Side-chain substitutions in a minibinder against UPF0235 protein E6K71_10640

The target is the bacterial UPF0235 protein E6K71_10640.

Target sequence: MRLKLRVTPKSRADEIVGMREDGALHVRVSAAPESGKANDAVIRLLRQVLGLPGSAVRLKAGASSRDKWVELDGIDAAELTRRLGTDRT

Starting binder sequence: MSERERELVRKFEARMLEIAREWKAKGKDLDTPFRNGFLLASQNYAENEEEKQVYKNVFDILRRRIKRRLA

Here is the predicted structure of the unmutated complex.
């Protein structure tokens, strides 16, 4: 499963903002963009929100760009739609 | 509605209904899950613009049916 991302670093918190009209998921992270810290924060957030193990969420492109995409294992489009839209408390 | 569209409507309907119920229970917009479902399905499963239009039609059908059912 592929998921396009738009990442805003240096935010107040790590959070899913929502799907953009261009099909990218807007993600905010508190980490700075340098040294891969933002990438690690994005992967961690996706693992938590989607309930996937670390090996199931892999950055495939855009390591130095705010426009990224990840590969996801063990999830389909309908379940991804559910989990990205579900409020977890 | 084409045979391909009927097949995809059947494939997604139960899961999209469940998602829409969850969004309604939280007071959220009922159009957003169908737009997100279309964007995610088409970017992963559609190989060309013709198939992308099929997924758009499918999620438009699902949106109308499910919103009517939950009204």
């Amino acid at each position: 499963m592929r998921l396009k991302l738009r990442v805003t670093p240096k935010s107040r918190a790590d959070e899913i903002v929502g799907m953009r009209e261009d099909g990218a998921l807007h993600v905010r992270v508190s980490a700075a963009p340098e040294s891969g810290k933002a990438n690690d924060a994005v992967i961690r957030l996706l693992r938590q929100v989607l309930g996937l193990p670390g090996s199931a969420v892999r950055l495939k492109a855009g390591a130095s760009s705010r426009d990224k995409w990840v590969e996801l294992d063990g999830i389909d489009a309908a379940e991804l739609t559910r989990r990205l839209g579900t409020d977890r408390t | 509605m084409s045979e391909r569209e009927r097949e995809l409507v059947r494939k997604f309907e139960a899961r999209m209904l469940e998602i829409a119920r969850e969004w309604k229970a939280k007071g959220k917009d009922l159009d957003t899950p169908f737009r997100n479902g279309f964007l995610l399905a088409s970017q992963n499963y559609a190989e060309n613009e013709e198939e992308k239009q099929v997924y758009k039609n499918v999620f438009d059908i699902l949106r109308r049916r499910i919103k009517r059912r939950l009204a």

All structures and binding changes described here are computational predictions, and none has been confirmed by measurement.

Substituting N to T at position 36 may render the binder more potent at binding the target than the starting design. On the binder's second helix, N36 rests against target M19, while T36 reaches both M19 and T81. Threonine's methyl group plausibly suits this partly nonpolar patch better than an amide does. Binder I19 loses contact with target T81, and binder R35 loses a backbone hydrogen bond to target M19, but the variant becomes the running best.

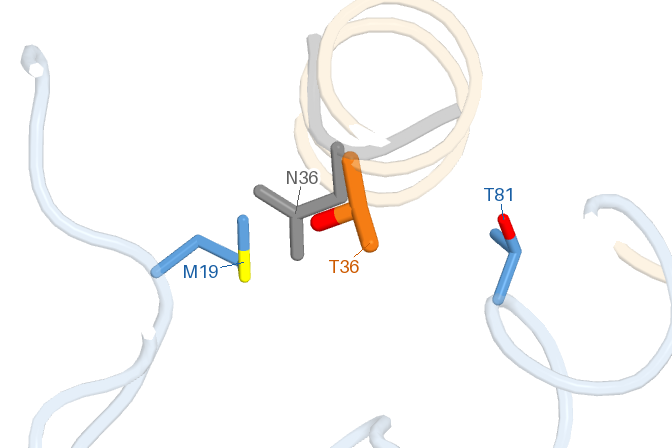
N to T at position 36 beside target M19 and T81, with the old side chain in gray, the new one in orange and target residues in blue. Only one of the repeated predictions is pictured each time, with dashes for its possible hydrogen bonds; the text follows the consensus of the predictions, so the two can differ.

If you make R to K at position 35 together with A to Y at position 41, predicted binding drops sharply. Both sit on the second helix. K35 keeps the arginine's contact with target E21 and adds a salt bridge. Y41 presses against target A77 and A78, where alanine only grazed A77. Meanwhile binder Y45 loses its packing and backbone hydrogen bond with A77, so the new ring may be crowding it out, although this variant cannot separate the two substitutions. Neither is kept.

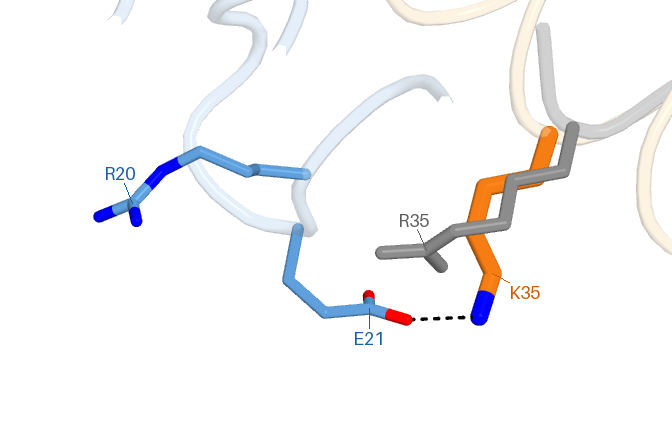
R to K at position 35, with target R20 and E21.

In the presence of D to S at position 29, modelled binding appears greatly diminished. Neither side chain makes a lasting target contact from this binder loop, and binder I19 and L40 actually gain contacts, so the interface does not explain the loss. Aspartate may help shape the loop leading into the second helix. D29 stays.

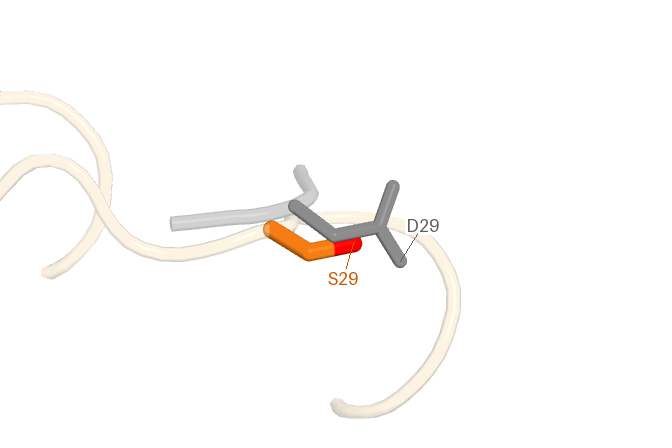
D to S at position 29, with no target residue close enough to be drawn.

With P to V at position 33, the variant's predicted affinity for the target increases. Both residues only brush target T81, but elsewhere binder W23 now packs against T81, binder I19 meets target A78, and binder R35 hydrogen-bonds to the backbone of target R20. The benefit is probably indirect, with valine letting the second helix settle differently than the rigid proline does. The running best now carries T36 and V33.

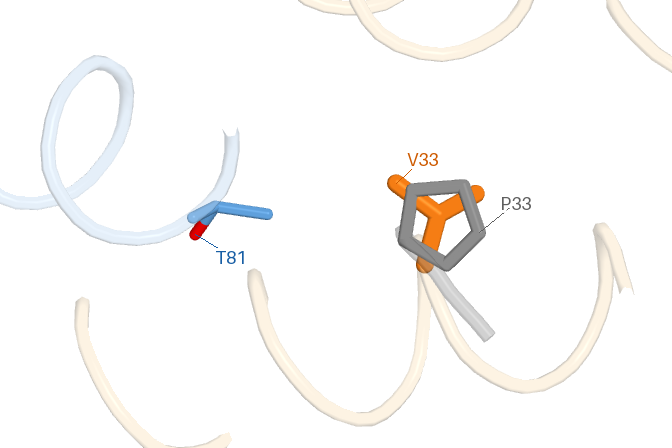
P to V at position 33, with target T81.

The computed outcome of L to M at position 40 is a less stable complex. From the second helix, L40 contacts target M1, M19, L80 and T81. Methionine keeps M19 and L80 but trades the other two for L3 and A77, and binder W23 loses its packing against T81. Branched leucine seems to fit this hydrophobic site better than a more flexible chain, and it is retained.

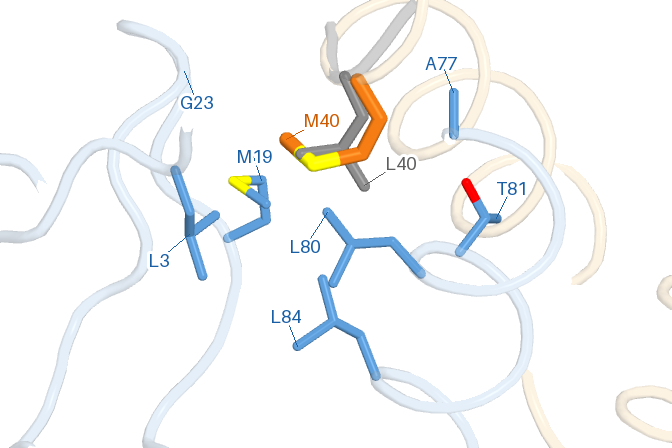
L to M at position 40, with target residues including L3, M19, A77, L80 and T81.

The predicted binding outcome for E to Q at position 18, with the running best as the point of comparison, is a wash. E18, on the first helix, forms a salt bridge with target R82, whereas neutral glutamine has no stable contact. The bridge appears dispensable, perhaps because binder E22 also pairs with R82. The running best is unchanged.

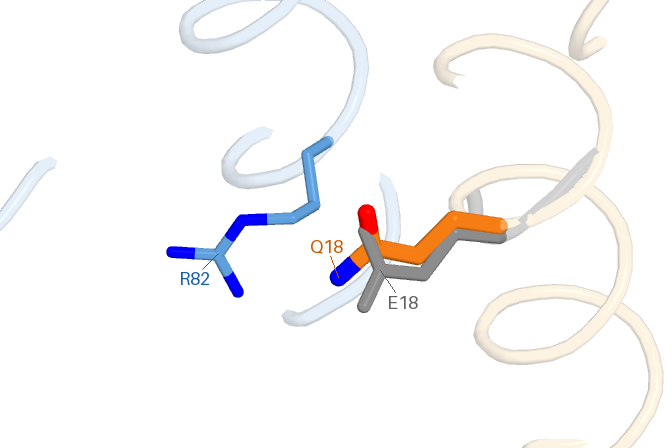
E to Q at position 18, with target R82.

Substituting R to V at position 15 may leave the binder about as potent as the running best. On the first helix, R15 forms salt bridges with target D76 and E79 and lies against A78, but it also sits near the positive target R82. Valine keeps only the A78 contact. Lost attraction and relieved repulsion may roughly cancel, or these charges may simply contribute little. R15 stays.

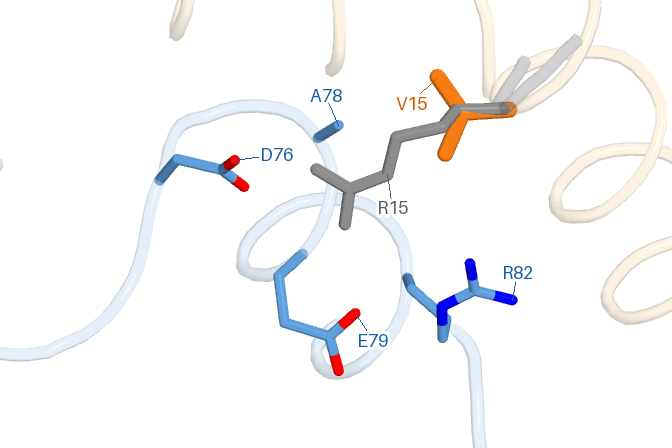
R to V at position 15, with target D76, A78, E79 and R82.

If you make E to Q at position 22 along with V to I at position 33, expected binding goes down. On the first helix, Q22 still lies against target R82 but gives up the salt bridge. I33, like valine, makes only a glancing contact with target T81, and binder L40 loses target M1. Either the missing charge or the added bulk could be responsible, and the pair is dropped.

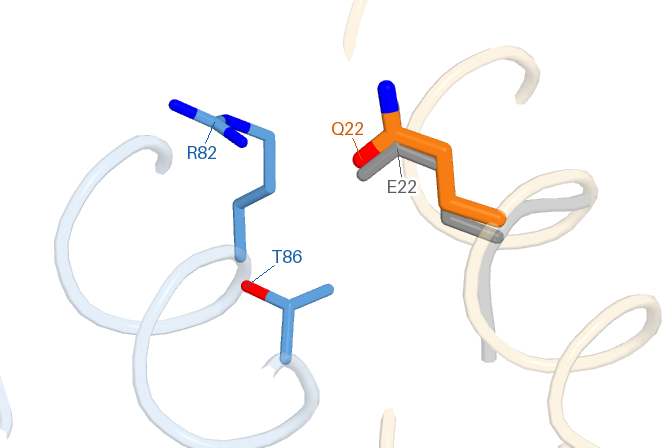
E to Q at position 22, with target R82 and T86.

In the presence of E to Q at position 22 alone, predicted binding appears essentially unaffected. Again the packing against target R82 survives and the salt bridge does not. The previous loss therefore points to isoleucine at position 33, alone or in combination, though its slight target contact does not show why. With nothing gained, E22 remains.

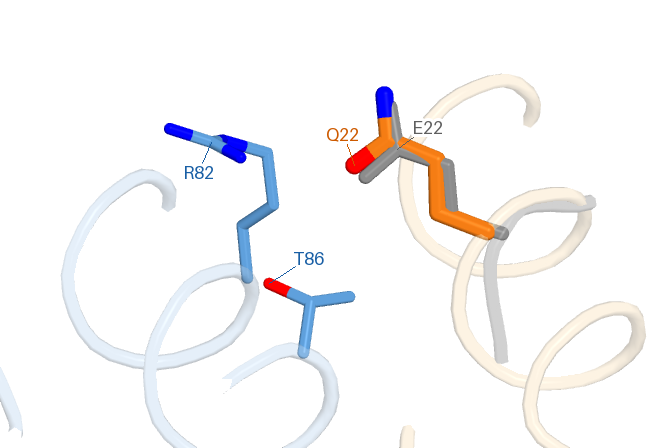
E to Q at position 22 as a single substitution, with target R82 and T86.

With E to D at position 18, the variant's computed affinity is maintained. The shorter aspartate hardly reaches target R82, and the salt bridge disappears. This agrees with the glutamine result in suggesting that position 18 contributes little. The substitution is not carried forward.

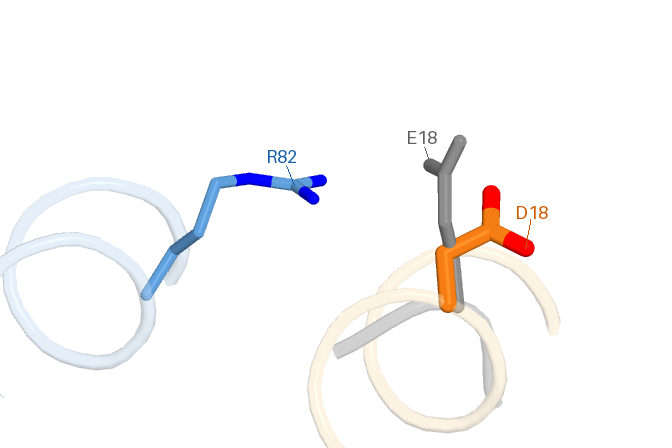
E to D at position 18, with target R82.

Combining R to E at position 15 with L to M at position 39 is predicted to destabilize the complex. E15 gains a salt bridge with target R82 but places a negative charge beside target D76 and E79, both formerly partners of the arginine. On the second helix, M39 keeps leucine's contacts with target M19 and G23 and adds E21. Since merely removing the charge at position 15 is tolerated, repulsion is a plausible cause, but methionine may share the blame. Both are discarded.

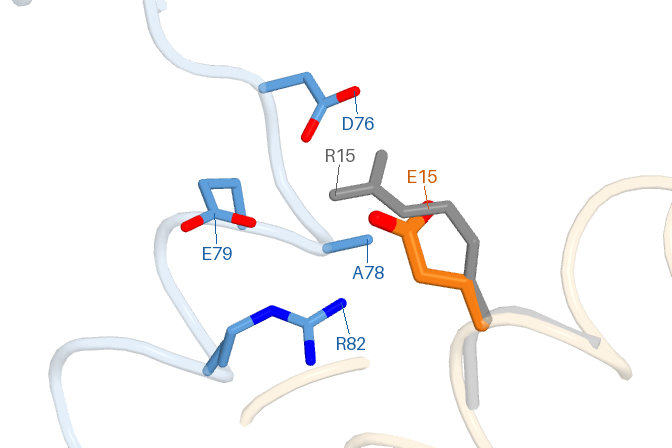
R to E at position 15, with target D76, A78, E79 and R82.

For K to R at position 28, the modelled binding outcome is neither a gain nor a loss. In the binder's loop, lysine only skims target G85, while arginine hydrogen-bonds to its backbone. A bond at the edge of the interface competes with water, which may be why it brings no clear benefit. K28 is kept.

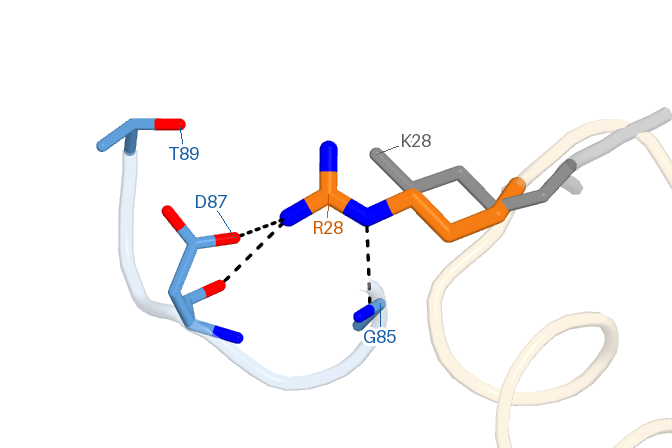
K to R at position 28, with target G85, D87 and T89.

On its own, R to K at position 35 may leave the binder's potency level with the running best. Arginine's hydrogen bond to the backbone of target R20 gives way to packing and a salt bridge with target E21, apparently an even exchange. This suggests that tyrosine at position 41 drove the earlier large loss, although that pair was modelled before V33 was adopted. R35 stays.

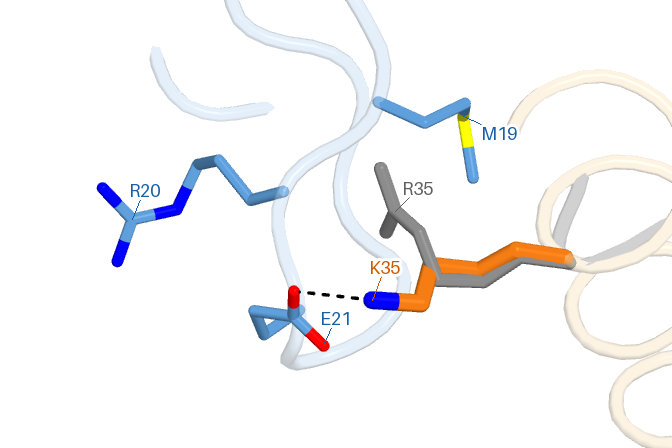
R to K at position 35 as a single substitution, with target M19, R20 and E21.

If you make E to D at position 22, predicted binding falls. Aspartate keeps the negative charge but scarcely reaches target R82, losing both the packing and the salt bridge. Glutamine, which keeps the length without the charge, is tolerated, so reach seems to matter more than charge here. E22 is retained.

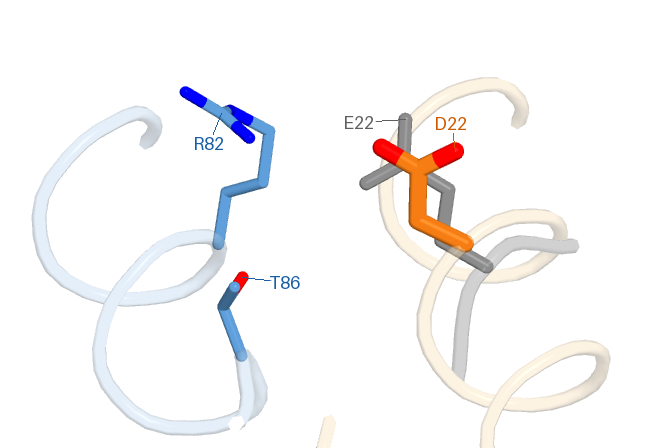
E to D at position 22, with target R82 and T86.

In the presence of L to G at position 39, computed binding appears much weaker. Leucine covers target M19 and G23, and glycine has no side chain to replace it. Binder E22 and W23 also lose their packing against target R82 and T81, and new contacts from binder F12, M16 and L40 do not compensate. Glycine probably both leaves a gap and loosens the helix, and it is not adopted.

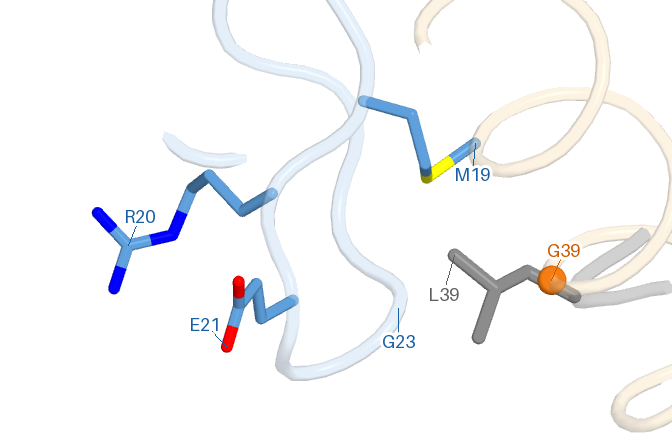
L to G at position 39, with target M19, R20, E21 and G23.

With K to R at position 26 and L to F at position 39, the variant's predicted affinity rises. On the first helix, R26 rests against target T86 just as lysine does. F39 keeps target M19 and G23 and extends over the target's loop residues E21 and D22, while binder L40 trades target M1 for A77. The ring's broader coverage is a plausible explanation, but neither substitution is tested alone, so the gain belongs to the pair. Both are carried forward.

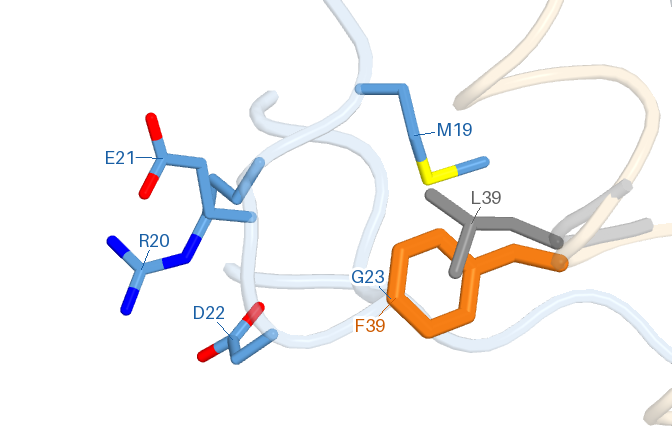
L to F at position 39, with target M19, R20, E21, D22 and G23.

This variant is the best overall. It carries R26, V33, T36 and F39, has a confidently modelled interface, and is predicted to bind far better than the starting design.

Final binder sequence: MSERERELVRKFEARMLEIAREWKARGKDLDTVFRTGFFLASQNYAENEEEKQVYKNVFDILRRRIKRRLA

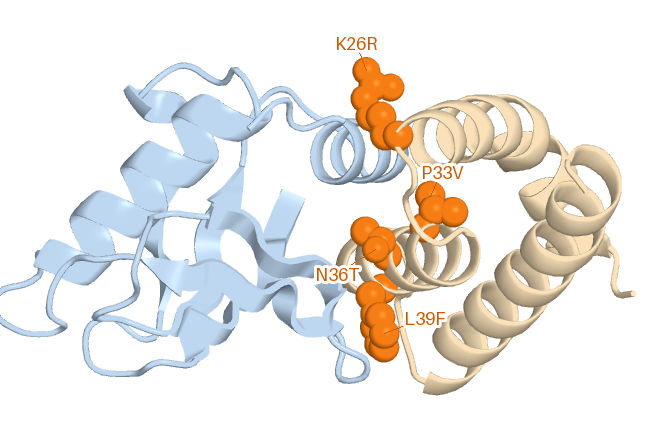
The final complex, with the target in pale blue, the binder in pale orange and the side chains that differ from the start as orange spheres.

Against this target, the predictions favor close packing from the binder's second helix onto target M19, its neighboring loop, and the helix bearing A77, L80 and T81. That means threonine at binder position 36, leucine at 40 and a large hydrophobic side chain at 39, where phenylalanine does best in the company of R26. Valine is preferred at 33, probably for indirect reasons, and position 22 needs enough length to lie against target R82. Binder W23, Q43, N44 and Y45 hydrogen-bond to the target's backbone in the final model, but their importance is untested. The salt bridges from positions 15, 18 and 22 each appear dispensable, and new polar contacts from 28 and 35 bring no predicted gain.

The predictions argue against glycine at 39, methionine at 40, aspartate at 22 and serine in place of D29, even though that loop residue has no stable target contact. With less certainty, since they appear only in pairs, they also disfavor tyrosine at 41, isoleucine at 33 and a negative charge at 15 facing target D76 and E79.